# A nanobody against the helix and hydrophobic loop of an InsJ-like domain

The surface covered by this nanobody (VHH) combined a charged, mostly acidic helix with a neighbouring stretch of strand and loop rich in leucine and phenylalanine. The target was an insertion element IS150 protein InsJ-like helix-turn-helix domain-containing protein from a Candidatus Woesearchaeota archaeon, possibly just one domain of it. All structures and binding effects here were computed, and none was measured.

Target sequence: MPIIQTEADRLISLVDTKGKISAGEAAKILGISPRQVEEWADFLEHHGIINLKLNFFNLKLISKKGQA

Starting nanobody: QVQLQESGGGLVQAGGSLTLSCAVSGLTLSRASAGWFRQAPGKEREFVAAINARGSNTYYTDSVKGRFTISRDNAKNTVFLQMNSLKPEDTAVYYCAAADRLYLTDPRDPGKVDYWGQGTQVTVSS

Predicted structure:
Amino acid sequence: MPIIQTEADRLISLVDTKGKISAGEAAKILGISPRQVEEWADFLEHHGIINLKLNFFNLKLISKKGQA
Amino acid sequence: QVQLQESGGGLVQAGGSLTLSCAVSGLTLSRASAGWFRQAPGKEREFVAAINARGSNTYYTDSVKGRFTISRDNAKNTVFLQMNSLKPEDTAVYYCAAADRLYLTDPRDPGKVDYWGQGTQVTVSS
């Protein structure tokens, strides 16, 4: 049985793999609602785990990896 | 059940001002995005203004920038549209809109609005 990651862990891994990903694309890949991705994105950004950028109607989740 | 009730519409002369209000029940505005759309006779409903759940981001269609201001009062669960320097081309039915999203959704993407008000008429005479 493979180790089952939480939704939040899967989102972090996806963001770090992509570097930057829209909330809509992340929702499609993870099979969860855009609202749930937004809830996780707010939580992860508040705890300093990812960055967010909102450009008009496009919310981007941005990896913090690669910064010194 | 979510209900959006607009008020504040009416007849105003060009150059005048109006404030529209949208009282929301069944949905907590601090956890939702909201906006205003308008529809002139014979035209498609068009985006006017939007505000995200945190209130930190607002967007306006180009024709209203600098004249209209969207805001909200979370304690009253109410969204406002302050309309200044009104022009005859602003004449339309104005609709309050809300979505079960923390961030603004693209109004060009079908089905992004979850709840609509019944509309309030704004008529701007020359």

Numbering runs sequentially along each chain, without an antibody numbering scheme. Each design was built on and compared with the template, meaning the best design up to that point.

## CDR2 and CDR1 contacts

The first design changed Tyr59 to Leu in CDR2. The tyrosine had lain against target Phe56 and Phe57 and hydrogen-bonded to the backbone of Phe56. Predicted binding held about steady. The model gave no reliable placement for this variant, so what the leucine touched was unknown, but the ring and hydroxyl seemed replaceable. Tyr59 stayed for the time being.

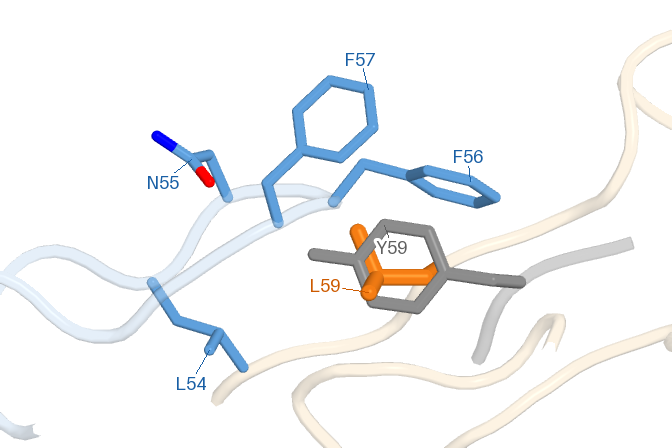
Tyr59 to Leu beside target Leu54, Asn55, Phe56 and Phe57, with the old side chain gray, the new one orange and target residues blue. Each close-up shows one of several predicted models, with close polar atoms joined by dashes; only those that persist from model to model count as bonds in the text.

Next came Asn57 to Val, at a CDR2 residue that rested on target Leu54. The target was predicted to find this an essentially unchanged partner. Valine also met Leu54, while binder Tyr103 lost its packing against target Asp42. A greasier neighbour for the leucine apparently brought no net benefit, and the template stood.

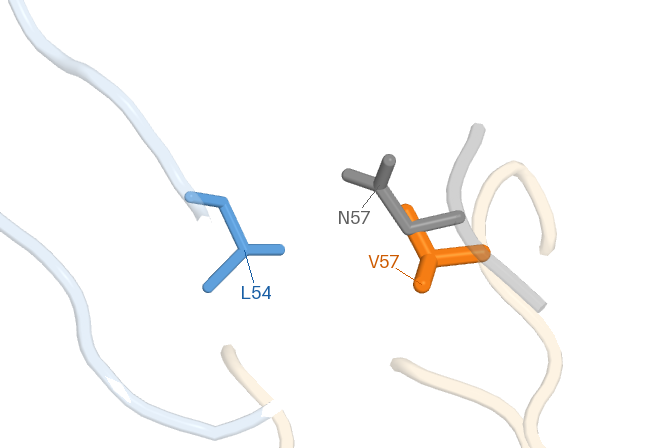
Asn57 to Val next to target Leu54.

In CDR1, Arg31 was changed to Ser. The arginine had formed a salt bridge with target Glu39 and a backbone hydrogen bond with target Arg35, whose positive charge sat close to its own. Modelled affinity came out about even, and the change was not kept. The pose was uncertain, but losing an attraction and a repulsion together may have cancelled out.

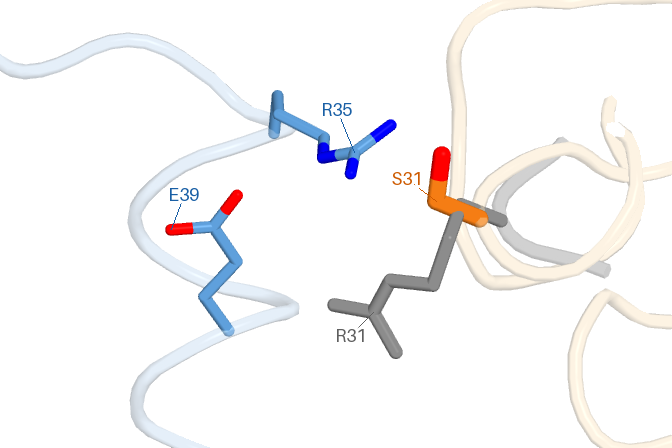
Arg31 to Ser near target Arg35 and Glu39.

## CDR3 across the helix and loop

Thr105 to Phe enlarged a CDR3 residue that only grazed target Phe57. In the model, this left the binder no more or less sticky. The new ring also just brushed Phe57, so the extra hydrophobic area probably went unused. Threonine remained.

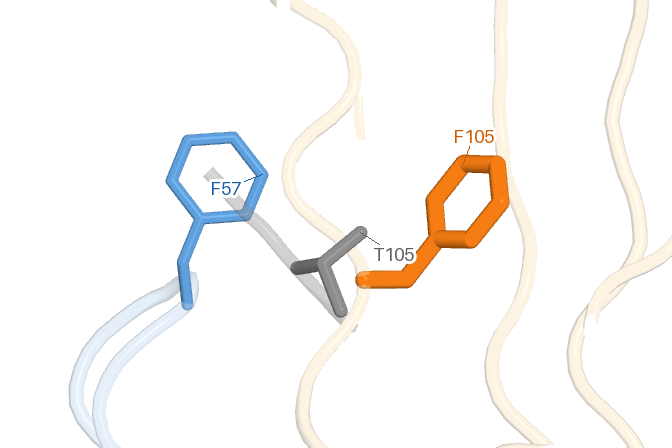
Thr105 to Phe beside target Phe57.

The following design combined Arg101 to Lys, Tyr103 to His and Pro107 to Tyr. Arg101 had touched target Pro34 and Glu38, forming a salt bridge with the latter. Tyr103 had spanned target Glu38, Asp42, Leu54 and Leu59, with a hydrogen bond to Asp42, and Pro107 had leaned on target Phe57.

Predicted binding dropped, and all three were discarded. No dependable pose emerged. A smaller, more polar histidine might have covered the leucines poorly, but the other changes could equally have been responsible.

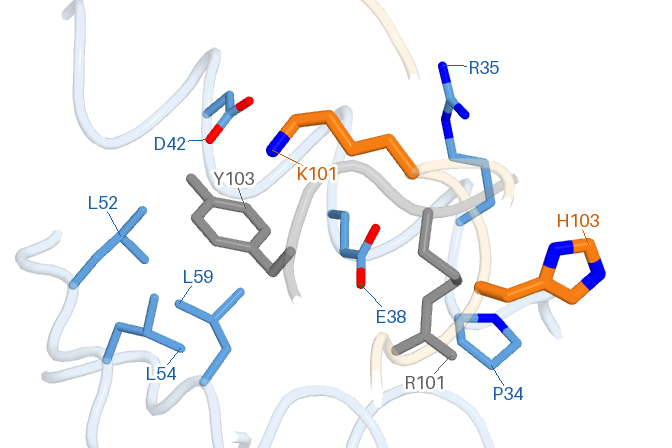
Tyr103 to His and Arg101 to Lys laid onto the template's pose, with target Pro34, Arg35, Glu38, Asp42, Leu52, Leu54 and Leu59.

Asp106, which lay against target Phe57, was then changed to Thr. The computed result was about as tight a partner as before. Its contacts could not be read with confidence, though the carboxylate seemed unimportant beside that ring. The template kept Asp106.

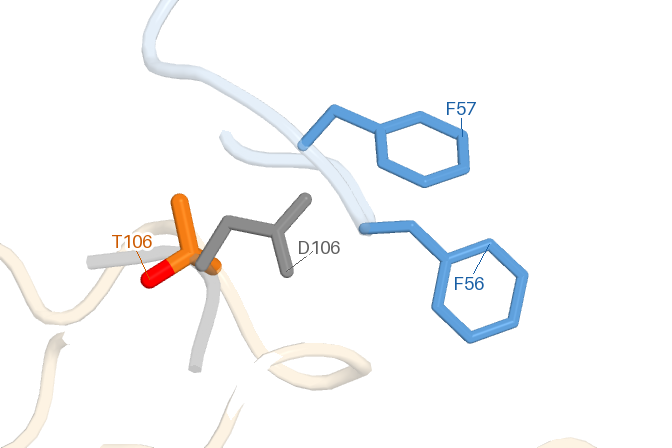
Asp106 to Thr near target Phe56 and Phe57.

## CDR2 facing the helix and strand

Arg54 to Gly removed a side chain that had formed a salt bridge with target Asp42. Predicted affinity came out roughly level, so arginine stayed. The variant's placement was unresolved. One possible explanation is that salt bridges exposed to water often contribute little overall.

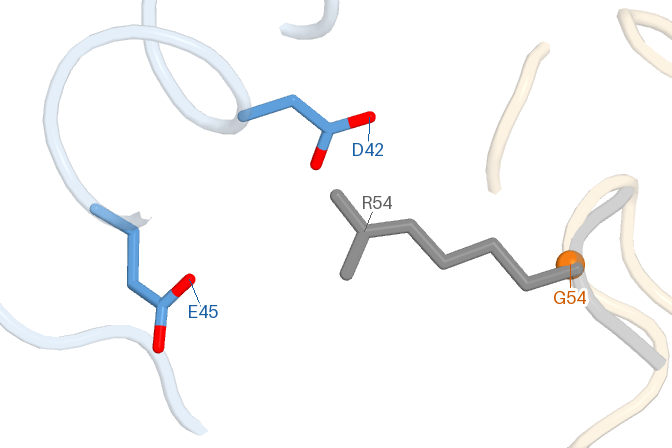
Arg54 to Gly near target Asp42 and Glu45.

Asn52 to Thr altered a residue in only glancing contact with target Leu54. This made the modelled binder neither more nor less sticky, and it was not adopted. There was no trustworthy pose to inspect, but the result was consistent with a peripheral position.

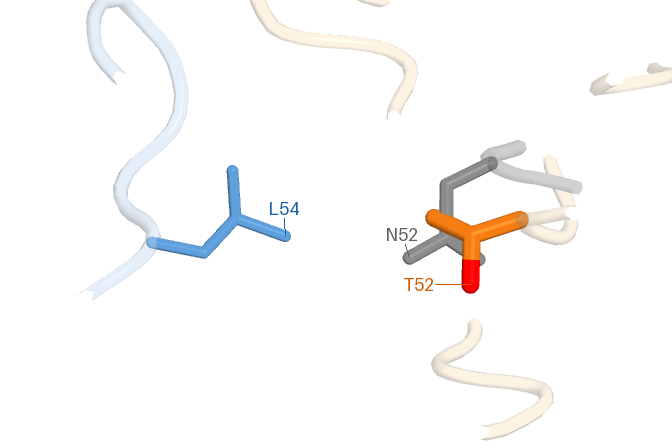
Asn52 to Thr beside target Leu54.

## The target loop and the binder's rim

One design joined Ser33 to Ala in CDR1, Tyr59 to Leu in CDR2 and Asp109 to Asn in CDR3. Ser33 and Asp109 had made no consistent target contact, while Tyr59 had engaged target Phe56 and Phe57. Predicted binding rose, and this became the template, carrying all three changes.

The pose shifted. Binder Leu59 settled against target Leu54, Asn55 and Phe56, framework Phe47 reached target Phe56, and binder Thr105 met target Asn58. Binder Asp100 traded its salt bridge with target Arg35 for a backbone hydrogen bond. Binder Pro107 left target Phe57, and Tyr103 lost its packing on target Asp42.

Ala33 and Asn109 still had no steady contact. Since the leucine alone had been neutral, the gain apparently needed at least one of them, perhaps through loop shape or reduced negative charge. No single change could be credited.

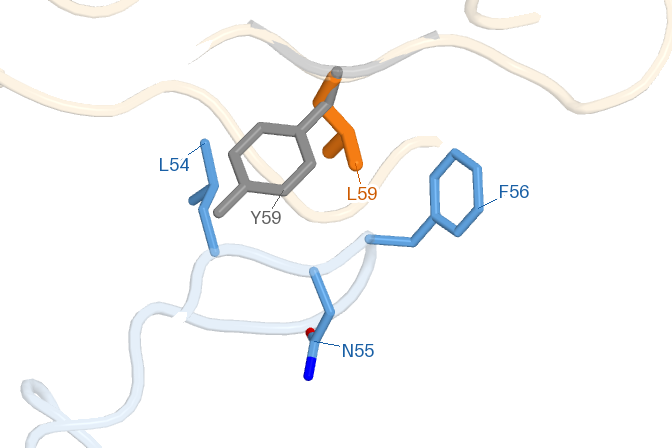
Tyr59 to Leu with the old binder laid onto the new pose, beside target Leu54, Asn55 and Phe56.

Lys112 to Ala shortened a CDR3 residue with no regular target contact. The target was predicted to find this a looser partner, so lysine stayed. The pose was unreliable, and contacts did not explain the loss. Lys112 may have supported the loop or supplied useful positive charge.

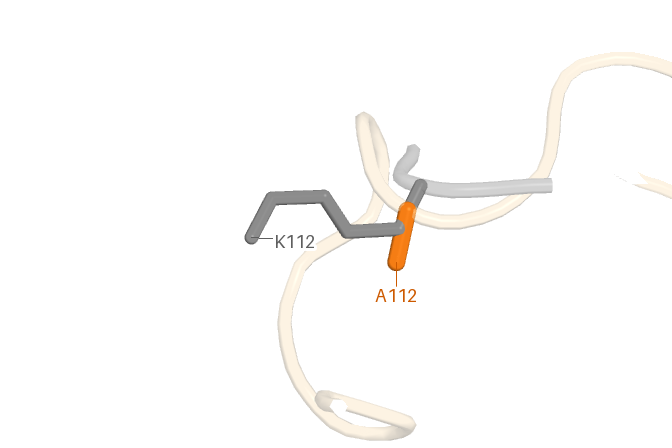
Lys112 to Ala, with no target residue close enough to be drawn.

Arg108 had been resting against target Phe57 when it was changed to Leu. Computed affinity came out about even. Leucine merely skimmed the ring, suggesting that added hydrophobicity offered little at this distance. Arg108 was retained.

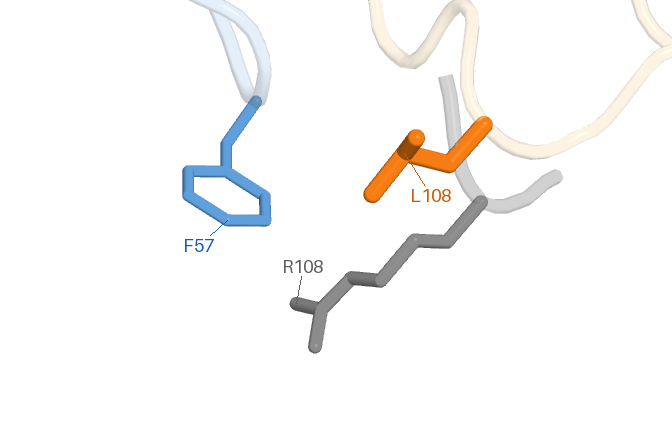
Arg108 to Leu near target Phe57.

## CDR3 and the acidic helix

Tyr103 to Arg replaced a ring that contacted target Glu38, Leu54 and Leu59 and hydrogen-bonded to Asp42. In the model, the binder became far less sticky, and the change was rejected. No convincing pose was found. Arginine might look suited to the nearby acids, but the site also included leucines, which probably needed a broad nonpolar face over them.

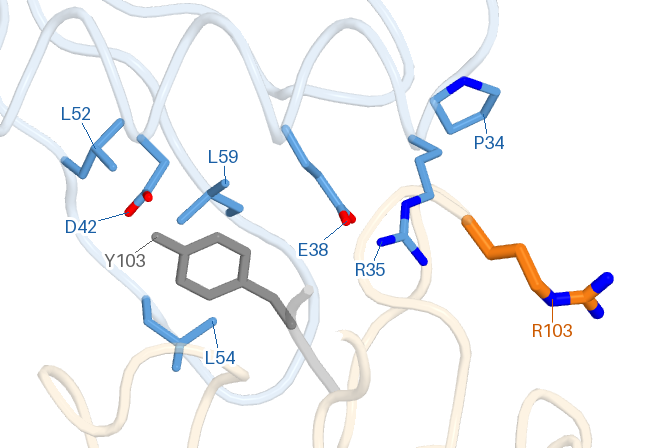
Tyr103 to Arg laid onto the template's pose, among target Pro34, Arg35, Glu38, Asp42, Leu52, Leu54 and Leu59.

Asp100 to Arg reversed the charge of a residue whose backbone hydrogen-bonded to target Arg35. Predicted binding rose, and Arg100 entered the template.

The backbone bond survived, and binder Ser56 and Asn57 gained hydrogen bonds to target Glu45. Binder Arg31 lost both its bond and its charge repulsion with target Arg35, while binder Arg101 came near that same positive charge and stopped packing against target Glu38. Arg100 made no salt bridge, so the benefit plausibly came from removing a negative charge near a mostly acidic helix.

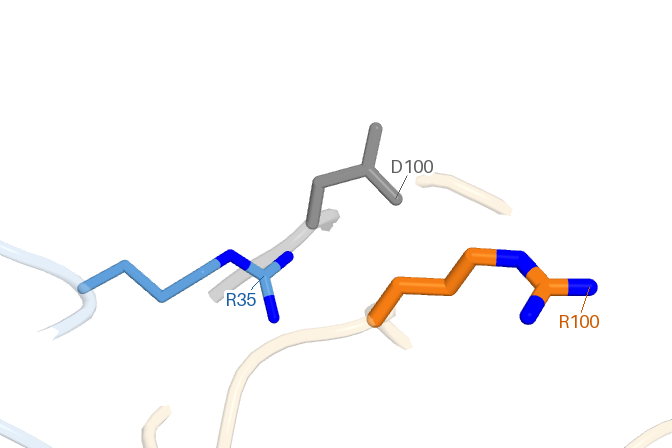
Asp100 to Arg beside target Arg35.

Tyr103 to Phe removed the hydroxyl from a ring that, in this template, lay against target Glu38, Asp42, Leu52 and Leu59 without a hydrogen bond. The target was predicted to find this a tighter partner, and it became the template. Phenylalanine kept the same neighbours, and binder Arg108 gained contact with target Phe56. The ring probably did the useful work, while the hydroxyl may have cost more to take out of water than it returned.

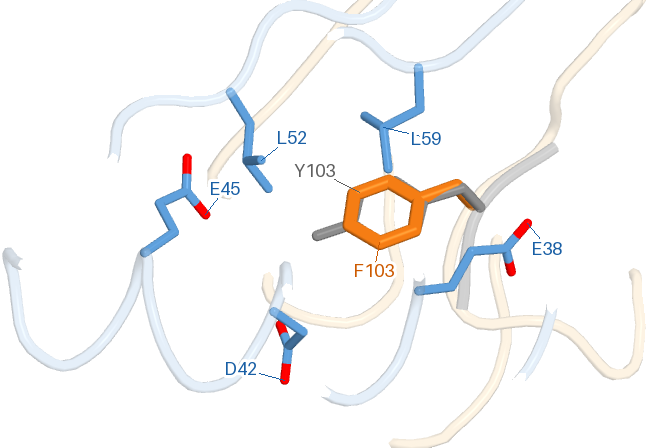
Tyr103 to Phe among target Glu38, Asp42, Glu45, Leu52 and Leu59.

Arg108, now against target Phe56, was changed to Asn. Modelled affinity came out about level, leaving the template as it was. The shorter side chain hardly reached Phe56. Together with the leucine result, this suggested a tolerant edge position.

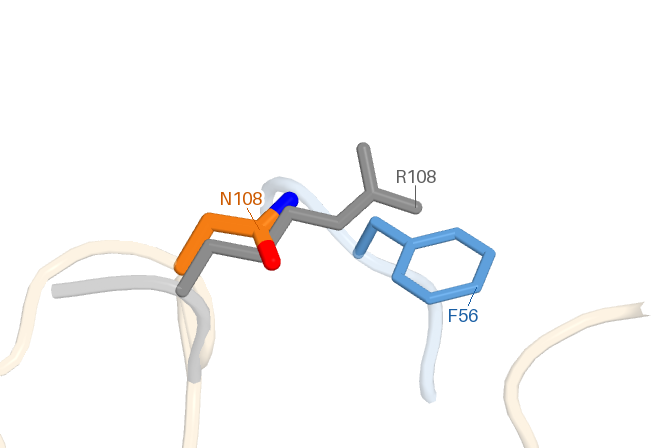
Arg108 to Asn near target Phe56.

Another design combined Asn57 to Ile, Arg100 to Asn and Phe103 to Tyr. Asn57 had hydrogen-bonded to target Glu45, the backbone of Arg100 to target Arg35, and Phe103 had covered target Glu38, Asp42, Leu52 and Leu59. The set made the binder much less sticky in the model, and none of it was kept.

Ile57 lay against target Leu52 and Leu54, and the bonds to target Glu45 from both position 57 and binder Ser56 disappeared. Asn100 kept the backbone bond. Tyr103 hydrogen-bonded to target Asp42 instead of packing against it, and binder Leu102 gained packing and a backbone bond with target Glu38.

Losing the Glu45 bonds and restoring the less favoured tyrosine were both plausible costs, though the changes could not be separated. Valine at 57 had been harmless, but in a template that lacked those bonds.

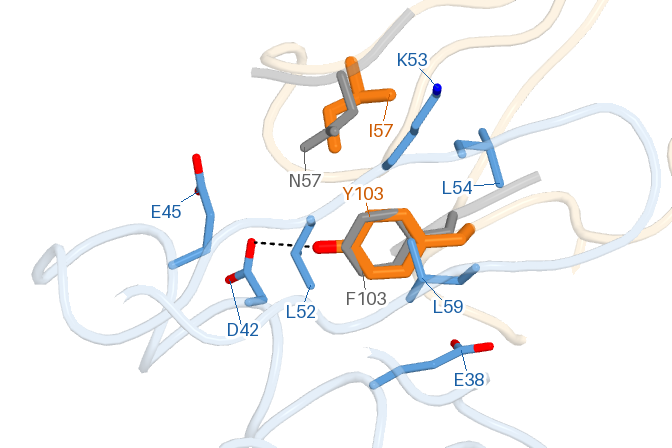
Phe103 to Tyr and Asn57 to Ile, with target Glu38, Asp42, Glu45, Leu52, Lys53, Leu54 and Leu59.

Arg100 to Gln took the charge off the residue whose backbone bonded to target Arg35. Predicted binding held about steady, and arginine stayed. Glutamine preserved the bond, supporting the inference that losing aspartate had mattered more than gaining a positive charge.

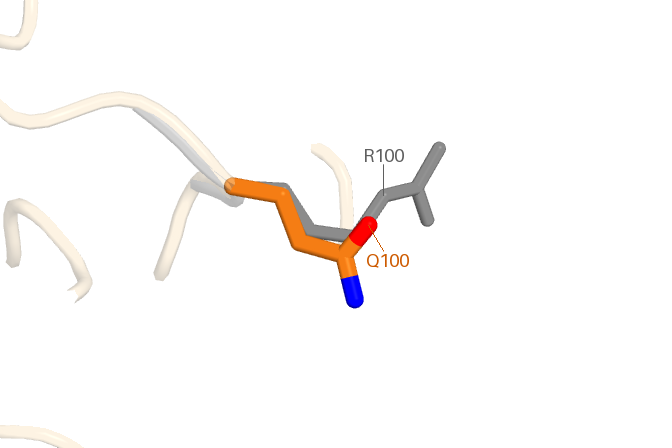
Arg100 to Gln, with no target residue close enough to be drawn.

## The whole interface

The best design carried Ser33 to Ala, Tyr59 to Leu, Asp100 to Arg, Tyr103 to Phe and Asp109 to Asn. Its predicted binding was far better than the starting nanobody's, with moderate confidence in the modelled interface.

Final nanobody: QVQLQESGGGLVQAGGSLTLSCAVSGLTLSRAAAGWFRQAPGKEREFVAAINARGSNTLYTDSVKGRFTISRDNAKNTVFLQMNSLKPEDTAVYYCAAARRLFLTDPRNPGKVDYWGQGTQVTVSS

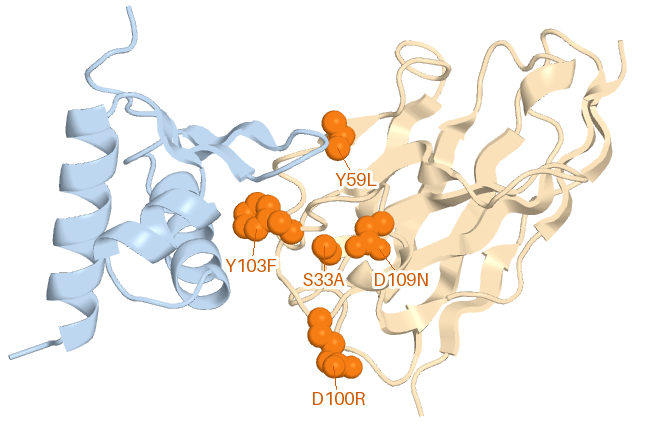
The final complex, with the target pale blue, the binder pale orange and side chains that differ from the start shown as orange spheres.

The predictions favoured a nonpolar aromatic at binder position 103, bridging target Glu38 and Asp42 on the helix and Leu52 and Leu59 on the strands. Phenylalanine did better than tyrosine, and arginine did far worse. The favoured pose also gathered binder Leu59, Phe47, Pro107 and Arg108 around target Phe56, although Leu59 was advantageous only as part of a combination and position 108 tolerated replacement.

Along the helix, the predictions favoured arginine or glutamine over aspartate at binder position 100, with its backbone bonding to target Arg35. Small polar side chains at binder positions 56 and 57 suited target Glu45. Binder Arg31, Arg54 and Arg101 formed salt bridges with target Glu39, Asp42 and Glu38 respectively, but the first two could each be removed from the starting design at little predicted cost.

The changes to avoid, on these predictions, were arginine at 103, aspartate at 100, alanine in place of Lys112 and, more tentatively, a hydrophobic residue at 57 once the Glu45 bonds had formed. Extra hydrophobicity at 105 or 108 offered no computed gain.